Biochemist: One glutamate stands out on this target, a charge on a largely hydrophobic helix face. The protein is the TIR-like domain-containing Thoeris protein ThsB from Schaalia odontolytica.

The target sequence: MLTRAFVSFDYDHDLEIKVALLAQSELSDSPFAIADWSIKEASPTWKSEARRRIRQCDVVIVLCGRHAHTATGVAEELKMAQEEGIPYFLLAGYSTGDVTKPSTALLSDKLYEWTWDNLKILVGGSR

The starting nanobody, numbered sequentially along its chain: EVQLVESGGGLVQAGGSLRLSCVASGISLSDEILAWYRQPPGNERDWVATIFRDKTYYADSVKGRFTVSRDNAKNTLYLQMNSLEPEDTATYYCWDRLRKIWGQGTLVTVSS

Backbone model:
């Protein structure tokens, strides 16, 4: 496993898509390992810990569910990736048009379809 | 054509147990990412459990009470539900993540 990923997701709504990505990362042909995950916002130090984890990863995968535009923890973690200069991409957690982007996404940030082929390309740094 | 068909739902008293089945046709389940969801009356679908190979994952609300398993010879996914509570009342669906296929659902009603 070569590429170390931080995965940002909404703990309140998106546990299944988190688990689905974990399961895919364990496939024998996976080009990435999940090194760290979003921090639940229960601790007053969660932001400093999240930034530390993001700085230590090669890429941030932003899992976008139906409520991503109001998921403040995801929005903050995406902003941290932008500020730290860590590459990131937005991955659609569902195939429907109801998936949204975090509020801190740039206008240029594309919401990518969740396929194994896309994941392999995106974690390799291509867009 | 790939289909998932749930069964085993019904009425059960609180504290009771029930086992749901999801029979697949048109695919082998052995390497699929499979999940159980539930939809309480008037609410959105909630994730319950996921199985991939020998790994299982559970929502916090069901940990220790529910067990997901798979029988590859019968091409069937199971959900064993123990210590049922009225809050477990829902239509239960099986889901194949990679193929994006839902079953039709089976109703579980837990009476107090």
């Amino acid at each position: 496993m070569l590429t170390r990923a931080f995965v940002s997701f909404d703990y309140d709504h998106d546990l299944e898509i988190k688990v689905a990505l974990l399961a895919q990362s364990e496939l024998s042909d996976s080009p990435f390992a999940i090194a760290d995950w979003s921090i639940k916002e229960a601790s007053p130090t969660w932001k400093s810990e999240a930034r530390r984890r993001i700085r230590q990863c090669d890429v941030v995968i932003v899992l976008c569910g139906r409520h991503a535009h109001t998921a403040t923890g995801v929005a903050e973690e995406l902003k941290m990736a932008q500020e730290e200069g860590i590459p990131y991409f937005l991955l659609a957690g569902y195939s429907t048009g109801d998936v949204t982007k975090p509020s801190t996404a740039l206008l240029s940030d594309k919401l990518y379809e969740w396929t194994w082929d896309n994941l392999k390309i995106l974690v390799g740094g291509s867009r | 054509e790939v289909q998932l068909v749930e069964s085993g739902g019904g009425l059960v008293q609180a504290g009771g147990s029930l086992r749901l089945s999801c029979v697949a046709s048109g695919i082998s389940l052995s390497d699929e990412i499979l999940a159980w969801y539930r939809q309480p009356p008037g609410n959105e679908r909630d994730w319950v459990a996921t199985i991939f190979r020998d790994k299982t994952y559970y929502a916090d609300s069901v940990k220790g009470r529910f067990t997901v398993s798979r029988d590859n010879a019968k091409n069937t996914l199971y959900l064993q539900m123990n210590s049922l509570e009225p809050e477990d009342t829902a239509t239960y669906y099986c889901w194949d993540r990679l193929r994006k296929i839902w079953g039709q659902g089976t109703l579980v009603t837990v009476s107090s």

Structural biologist: That is the target's Glu16, met by the binder's Tyr37, Trp47 and Arg97. Every structure and binding change here is computed, not measured.

Biochemist: The binder's CDR2 Tyr57 rests on target Val19 and Leu22, and its CDR3 Leu98 grazes Gln24. Does Y57L+L98F leave predicted affinity intact?

Structural biologist: No, it drops sharply. No reliable complex emerges, so contacts cannot tell us which mutation is responsible.

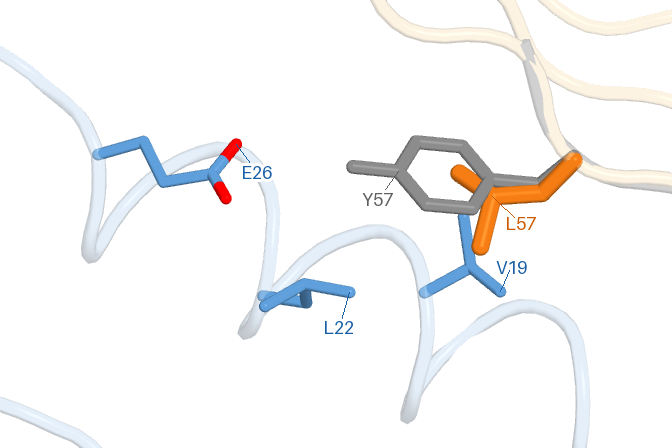
Y57L laid onto the earlier pose near Val19, Leu22 and Glu26, with the old side chain gray, the new orange and target residues blue. Throughout, dashed lines are the polar contacts of just the one model drawn; the text counts only contacts that most of the models share.

Biochemist: Ile33 in CDR1 touches target Ala23 and Gln24, and Lys55 in CDR2 touches Glu26. With I33V+K55G, would predicted binding get stronger?

Structural biologist: No, it would weaken greatly, with no dependable pose. Shortening both side chains may remove too much surface against the helix.

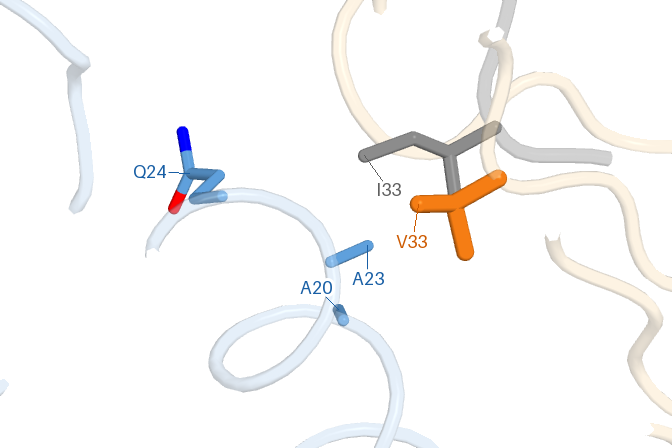
I33V beside target Ala20, Ala23 and Gln24.

Biochemist: CDR2's Arg53 brushes target Glu26 and Leu27, with Lys55 and Tyr57 placed as before. Is R53E+K55T+Y57H a predicted upgrade or downgrade?

Structural biologist: A large downgrade, and the docking is uncertain. Losing positive charges and adding a negative one near the target's Glu26 may be unfavorable.

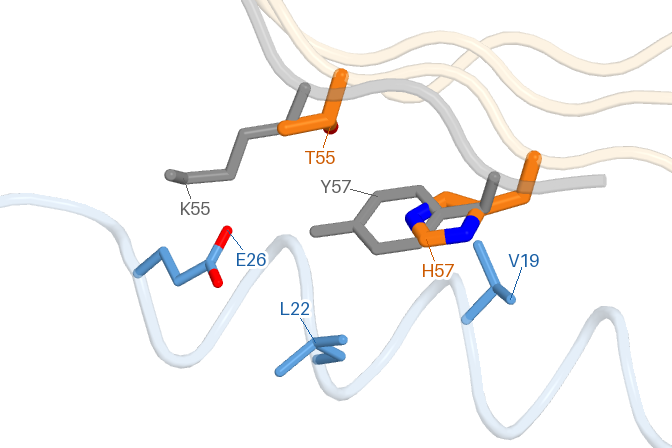
Y57H and K55T near target Val19, Leu22 and Glu26.

Biochemist: Phe52 in CDR2 lies on target Ala23 and Leu27, while CDR3's Lys100 skims Trp114. Will F52L+K100G let the binder engage more strongly?

Structural biologist: Yes, more strongly in the prediction, making it the best design so far. Leu52 keeps those contacts and adds target Gln24, while Gly100 grazes Ser95. The binder's Arg53, Tyr57 and Leu98 gain contact with Leu27, Ala23 and Trp114, respectively. Less bulk may let the loops settle closer, though either mutation could be responsible.

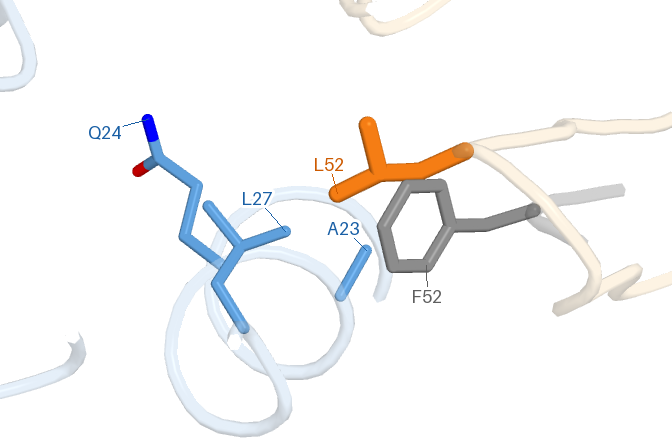
F52L against target Ala23, Gln24 and Leu27.

Biochemist: Now CDR2's Thr50 touches target Val19, CDR3's Trp95 brushes Glu16, and Leu98 meets Trp114. Does T50G+W95F+L98P preserve predicted affinity?

Structural biologist: No, it falls steeply. Phe95 finds target Tyr94 and Pro98 finds Thr115, but Gly50 holds nothing steadily. The pose shifts, and the binder's framework Tyr37 and Trp47 lose packing against the helix, which probably contributes.

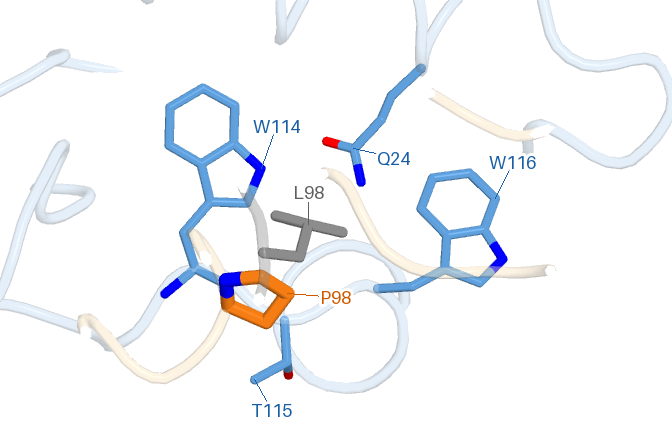
L98P near target Gln24, Trp114, Thr115 and Trp116.

Biochemist: Thr50 sits on target Val19. Tyr57 covers Val19, Leu22 and Ala23 and hydrogen-bonds to Glu26. CDR3's Arg97 forms a salt bridge with Glu16, touches Ala20 and bonds to the Gly93 backbone. Would T50E+Y57F+R97Y strengthen modelled binding?

Structural biologist: No, it would be much weaker, without a trustworthy pose. Glutamate is a poor match for the target's hydrophobic Val19, and Phe57 lacks the hydroxyl that could bond to Glu26; either might contribute.

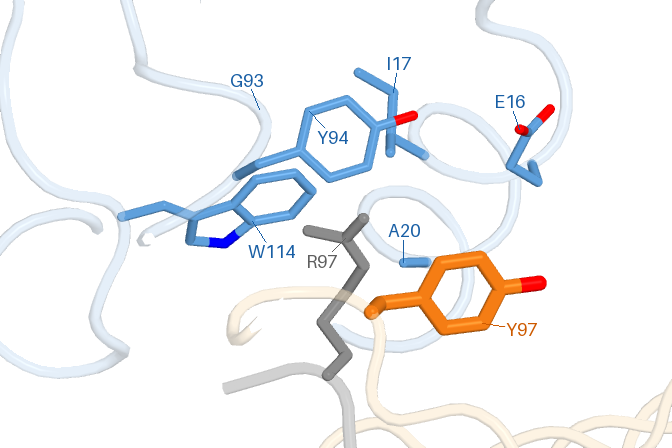
R97Y among target Glu16, Ala20, Gly93 and Trp114.

Biochemist: Those Thr50 and Arg97 contacts remain, and Gly100 hardly touches target Ser95. Is T50V+R97Y+G100L an upgrade or a downgrade?

Structural biologist: A severe predicted downgrade, again with no settled complex. Both mutants with Tyr97 fare badly, so its ring may fit poorly, but both also change Thr50.

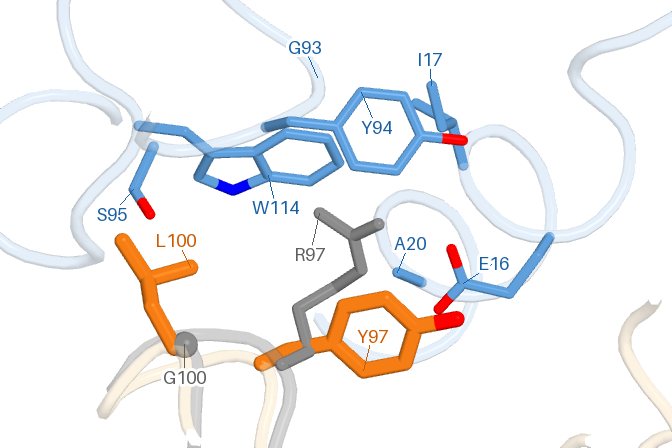
R97Y and G100L laid onto the earlier pose near target Glu16, Gly93 and Ser95.

Biochemist: Lys55 leans on target Glu26, Tyr57 spans the helix, and Arg97 pairs with Glu16. Will K55H+Y57I+R97H let the binder engage more strongly?

Structural biologist: Yes, far more strongly by the model, and it becomes the best design so far. His55 hydrogen-bonds to target Glu26 and touches Leu27, while Ile57 covers Leu22 and Ala23. His97 gives up the salt bridge but keeps Ala20 and the Gly93 bond, and reaches Trp114. The binder's Trp95 gains Ile17, and its Leu98 backbone bonds to Ser95. Tyr37 loses its hydrogen bond to Glu16, and Trp47 leaves Leu15 and Glu16. Closer CDR3 contact plausibly outweighs those losses, though no mutation can be credited alone.

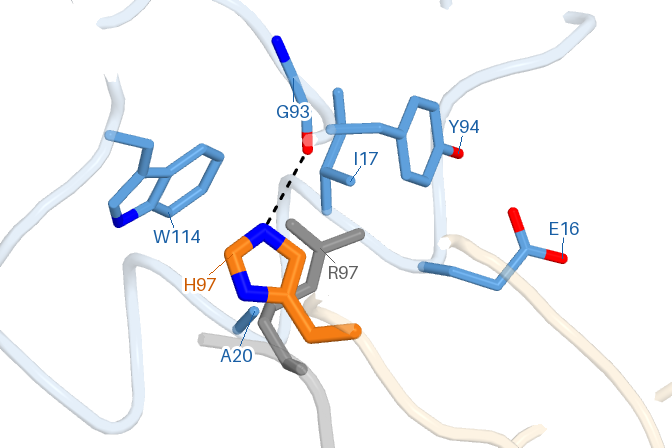
R97H among target Glu16, Ala20, Gly93 and Trp114.

Biochemist: In that design, Ile33 touches target Ala20 and Gln24. CDR3's Arg99 rests on Thr96 and bonds through its backbone to Arg66, and Gly100 grazes Tyr94. Does I33F+R99Y+G100Y leave predicted affinity intact?

Structural biologist: No, it drops a long way, and no convincing pose remains. The added rings may crowd the interface.

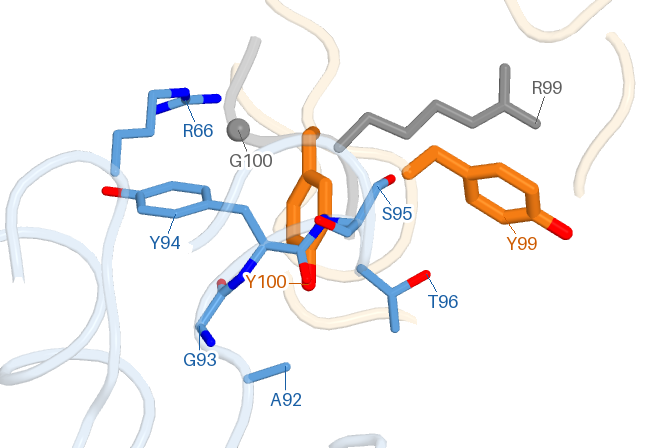
G100Y and R99Y near target Arg66, Tyr94 and Thr96.

Biochemist: Arg53 now touches target Leu27 and forms a salt bridge with Asp29, while Arg99 and Gly100 face the Tyr94 to Thr96 loop. Would R53T+R99S+G100F make binding stronger?

Structural biologist: No, predicted binding would weaken substantially, with no credible docking. Threonine cannot keep that salt bridge, and bulk at binder position 100 is another suspect.

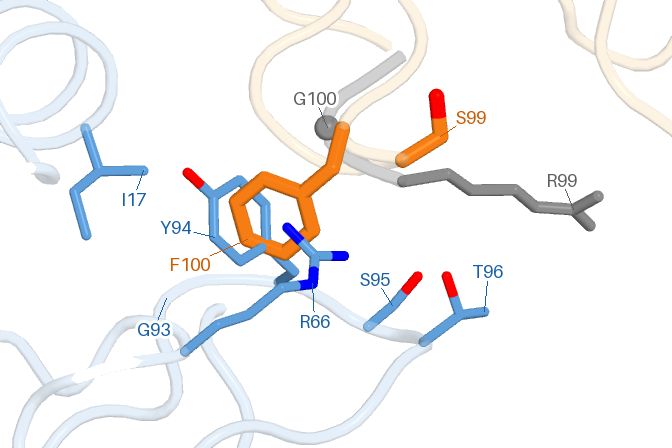
R99S and G100F laid onto the earlier pose near target Arg66, Tyr94 and Thr96.

Biochemist: His97 touches target Ala20, Trp114 and the Gly93 backbone, and Arg99 meets Arg66 and Thr96. Is H97M+R99S a predicted upgrade or downgrade?

Structural biologist: A large downgrade. Met97 keeps the packing but loses the Gly93 hydrogen bond. Ser99 only brushes target Ser95 and Thr96, and the binder's Leu98 loses its backbone pairing with Ser95. That suggests the polar links to this loop matter.

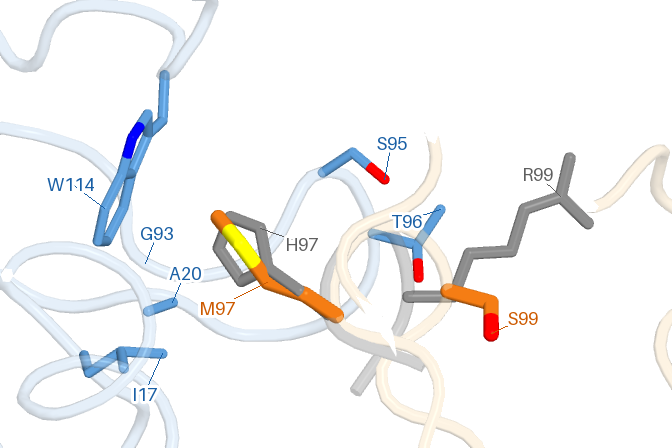
H97M and R99S near target Gly93, Ser95, Thr96 and Trp114.

Biochemist: Leu52 lies on target Gln24 and Leu27, Leu98 bonds to Ser95, and Arg99 meets Arg66 and Thr96. Will L52F+L98F+R99N let the binder engage more strongly?

Structural biologist: No, much less strongly in the prediction. Phe52 adds target Trp116, Phe98 keeps the Ser95 bonds and reaches Trp114, and Asn99's backbone bonds to Thr96. However, the Arg66 bond and Arg53's salt bridge to Asp29 disappear, and the binder's Trp95 trades Ile17 for Tyr94. The rings may push their neighbors out of place.

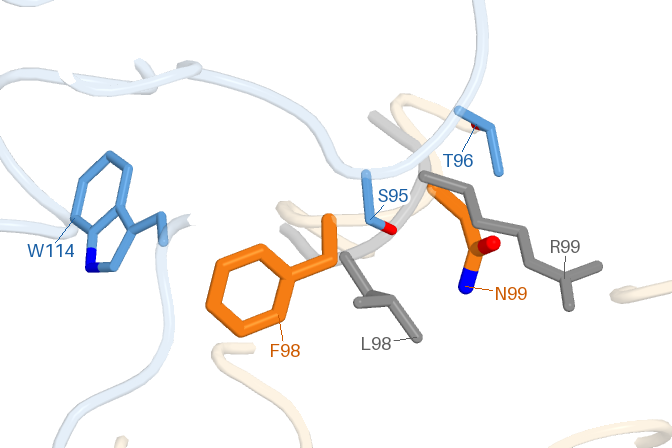
L98F and R99N beside target Ser95, Thr96 and Trp114.

Biochemist: Starting from those same Leu52, Leu98 and Arg99 contacts, does L52A+L98M+R99N leave affinity intact?

Structural biologist: Predicted affinity actually increases, giving a new best design so far. Ala52 sits on target Ala23 and Gln24, and Met98 pairs with the Ser95 backbone and touches Trp114. Asn99 hydrogen-bonds to Thr96 while keeping the backbone bond to Arg66, and the binder's Thr50 regains Val19. Both this mutant and the previous one carry Asn99, so their difference lies at 52, 98 or both, where small or flexible side chains seem to fit better than rings.

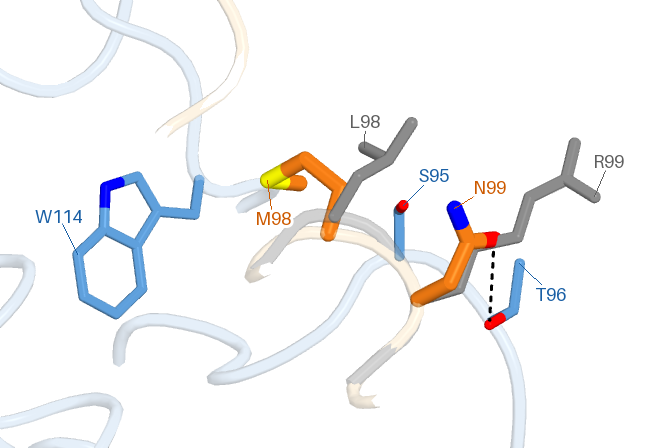
L98M and R99N beside target Ser95, Thr96 and Trp114.

Biochemist: His55 hydrogen-bonds to target Glu26, and Met98 touches Ser95 and Trp114. With H55R+M98S, would modelled binding get stronger?

Structural biologist: No, it would stay about the same, so the Met98 design stays. Arg55 forms a salt bridge with target Glu26. Ser98 loses Trp114 but pairs with the backbones of Ser95 and Thr96, and the binder's Thr50 adds Ala23. The gains and losses may cancel.

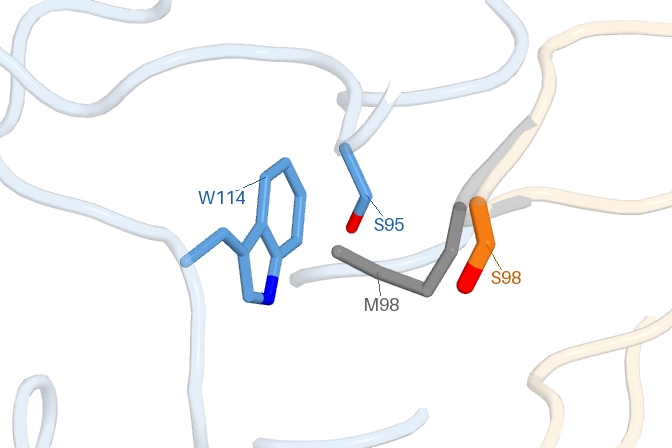
M98S near target Ser95 and Trp114.

Biochemist: In CDR2, Thr50 touches target Val19, Ala52 touches Ala23 and Gln24, and Asp54 skims Leu27. Is T50R+A52T+D54R an upgrade or a downgrade?

Structural biologist: A steep predicted downgrade, with no reliable pose. A long, charged arginine may be hard to fit against the target's Val19, though it is not tested alone.

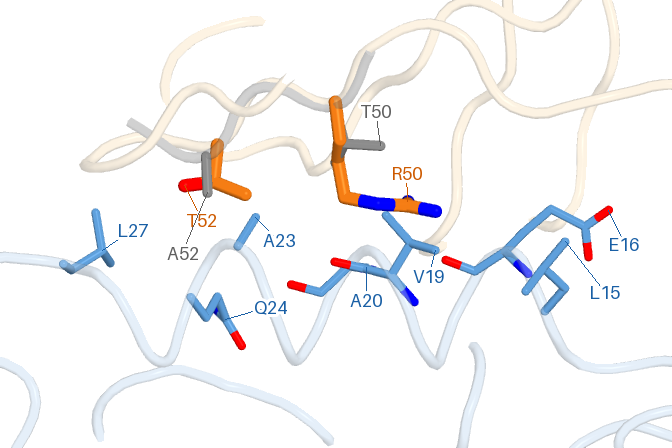
T50R and A52T laid onto the earlier pose near target Val19, Ala23 and Gln24.

Biochemist: Ile33 rests on target Ala20 and Gln24, and the binder's Trp95 covers Glu16, Ile17 and Ala20. Will I33T+W95G let it engage more strongly?

Structural biologist: No, far less strongly by the model. Thr33 keeps target Ala20 and hydrogen-bonds to Gln24, but Gly95 makes no lasting contact, and the binder's His97 leaves Ala20. Removing the indole probably leaves a gap that modest CDR2 gains cannot offset.

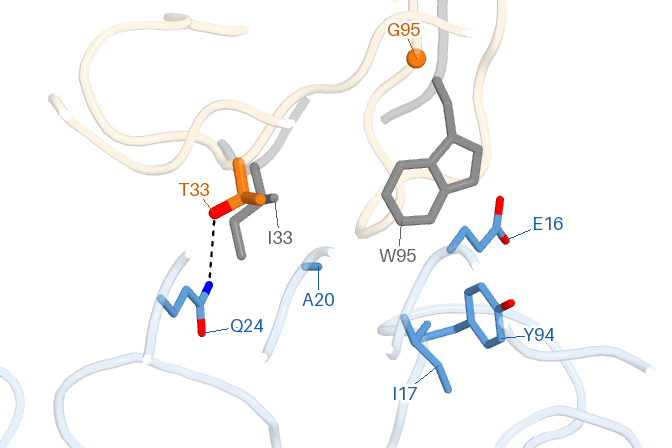
I33T and W95G near target Glu16, Ile17, Ala20 and Gln24.

Biochemist: Thr50, Asp54 and Trp95 still face target Val19, Leu27 and the Glu16 patch, respectively. Does T50R+D54E+W95M preserve predicted affinity?

Structural biologist: No, it falls heavily, and the pose is unresolved. Arg50 is again a suspect, and methionine may not replace tryptophan's broad, flat surface.

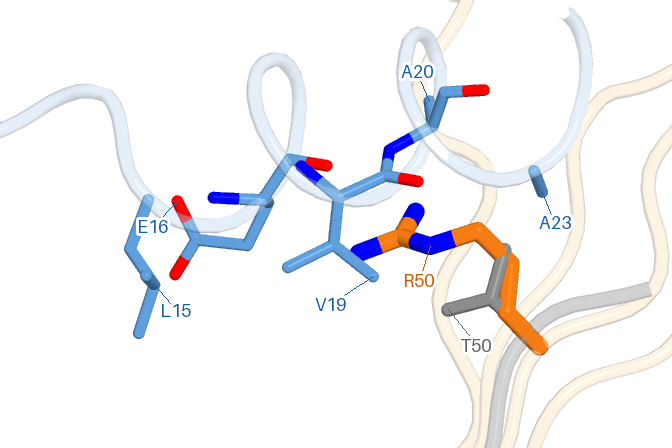
T50R laid onto the earlier pose near target Glu16, Val19 and Ala23.

Biochemist: Ile33 touches target Ala20 and Gln24, Thr50 touches Val19, and Met98 touches Ser95 and Trp114. Would I33W+T50F+M98V strengthen predicted binding?

Structural biologist: No, it would weaken greatly. Trp33 trades target Ala20 for Leu27, and Phe50 spreads over Val19, Ala20 and Ala23. Val98 keeps the Ser95 pairing but misses Trp114, and the binder's Ala52 loses Gln24. The larger rings may prop the binder away from the helix.

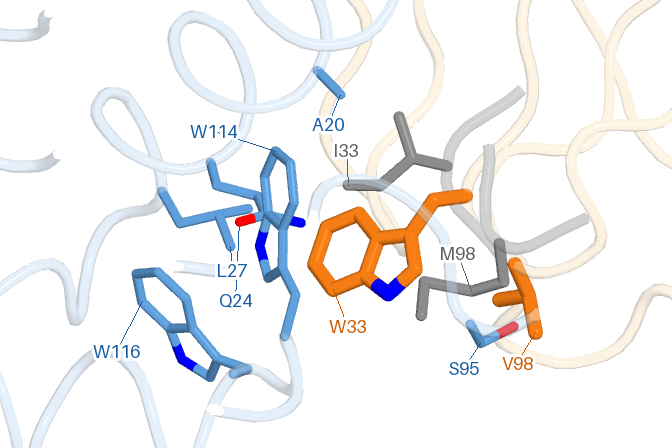
M98V and I33W near target Ala20, Gln24, Ser95 and Trp114.

Biochemist: Ile33 meets target Ala20 and Gln24, His55 bonds to Glu26, and Ile57 covers Leu22 and Ala23. Is I33L+H55Q+I57F a predicted upgrade or downgrade?

Structural biologist: A large downgrade. Leu33 keeps the same partners, but Gln55 leaves target Glu26 for Leu27 and hydrogen bonds to Ser28, while Phe57 moves onto Ala23, Glu26 and Leu27. The binder's Thr50 and Ala52 lose their helix contacts, suggesting that CDR2 is displaced.

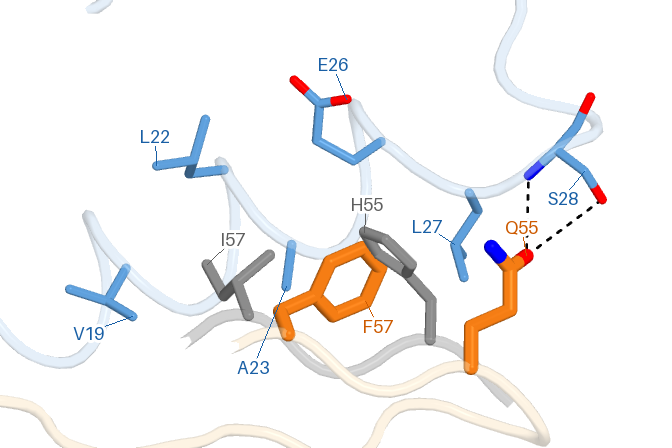
I57F and H55Q near target Leu22, Glu26, Leu27 and Ser28.

Biochemist: Which design is best overall?

Structural biologist: The one carrying F52A+K55H+Y57I+R97H+L98M+R99N+K100G. It has a confidently modelled interface and is predicted to bind far better than the start.

Its sequence: EVQLVESGGGLVQAGGSLRLSCVASGISLSDEILAWYRQPPGNERDWVATIARDHTIYADSVKGRFTVSRDNAKNTLYLQMNSLEPEDTATYYCWDHMNGIWGQGTLVTVSS

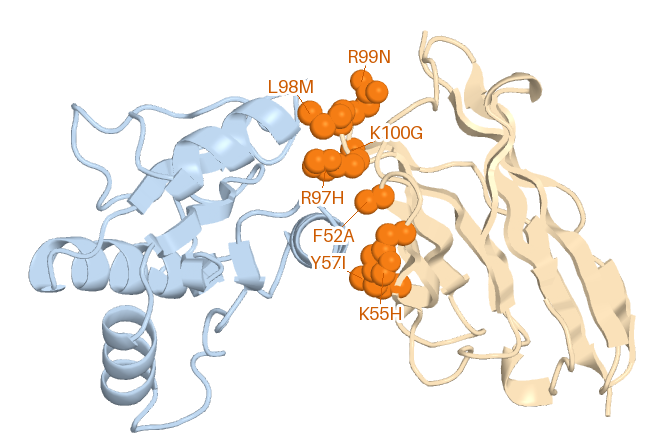
The final complex, with the target pale blue, the binder pale orange and side chains that differ from the start as orange spheres.

Biochemist: So what does this target want from a binder?

Structural biologist: The predictions favor a close fit over the target's helix from Glu16 to Gln24. The binder supplies compact side chains at Ile33, Thr50, Ala52 and Ile57, a broad ring at Trp95, and framework support from Tyr37, Trp47 and Trp102. At the acidic edge, they favor histidine or arginine at binder position 55 for Glu26, and Arg53 for Asp29. A salt bridge to Glu16 appears dispensable.

Along the target's Gly93 to Thr96 loop, they favor hydrogen bonds from His97, the backbone of 98 and Asn99, with His97 and Met98 also touching Trp114.

They argue against replacing the binder's Ile33, Thr50 or Trp95, putting tyrosine at 97, or adding bulk at 52 or 100. Every mutant combines mutations, so each preference for a single position remains an inference.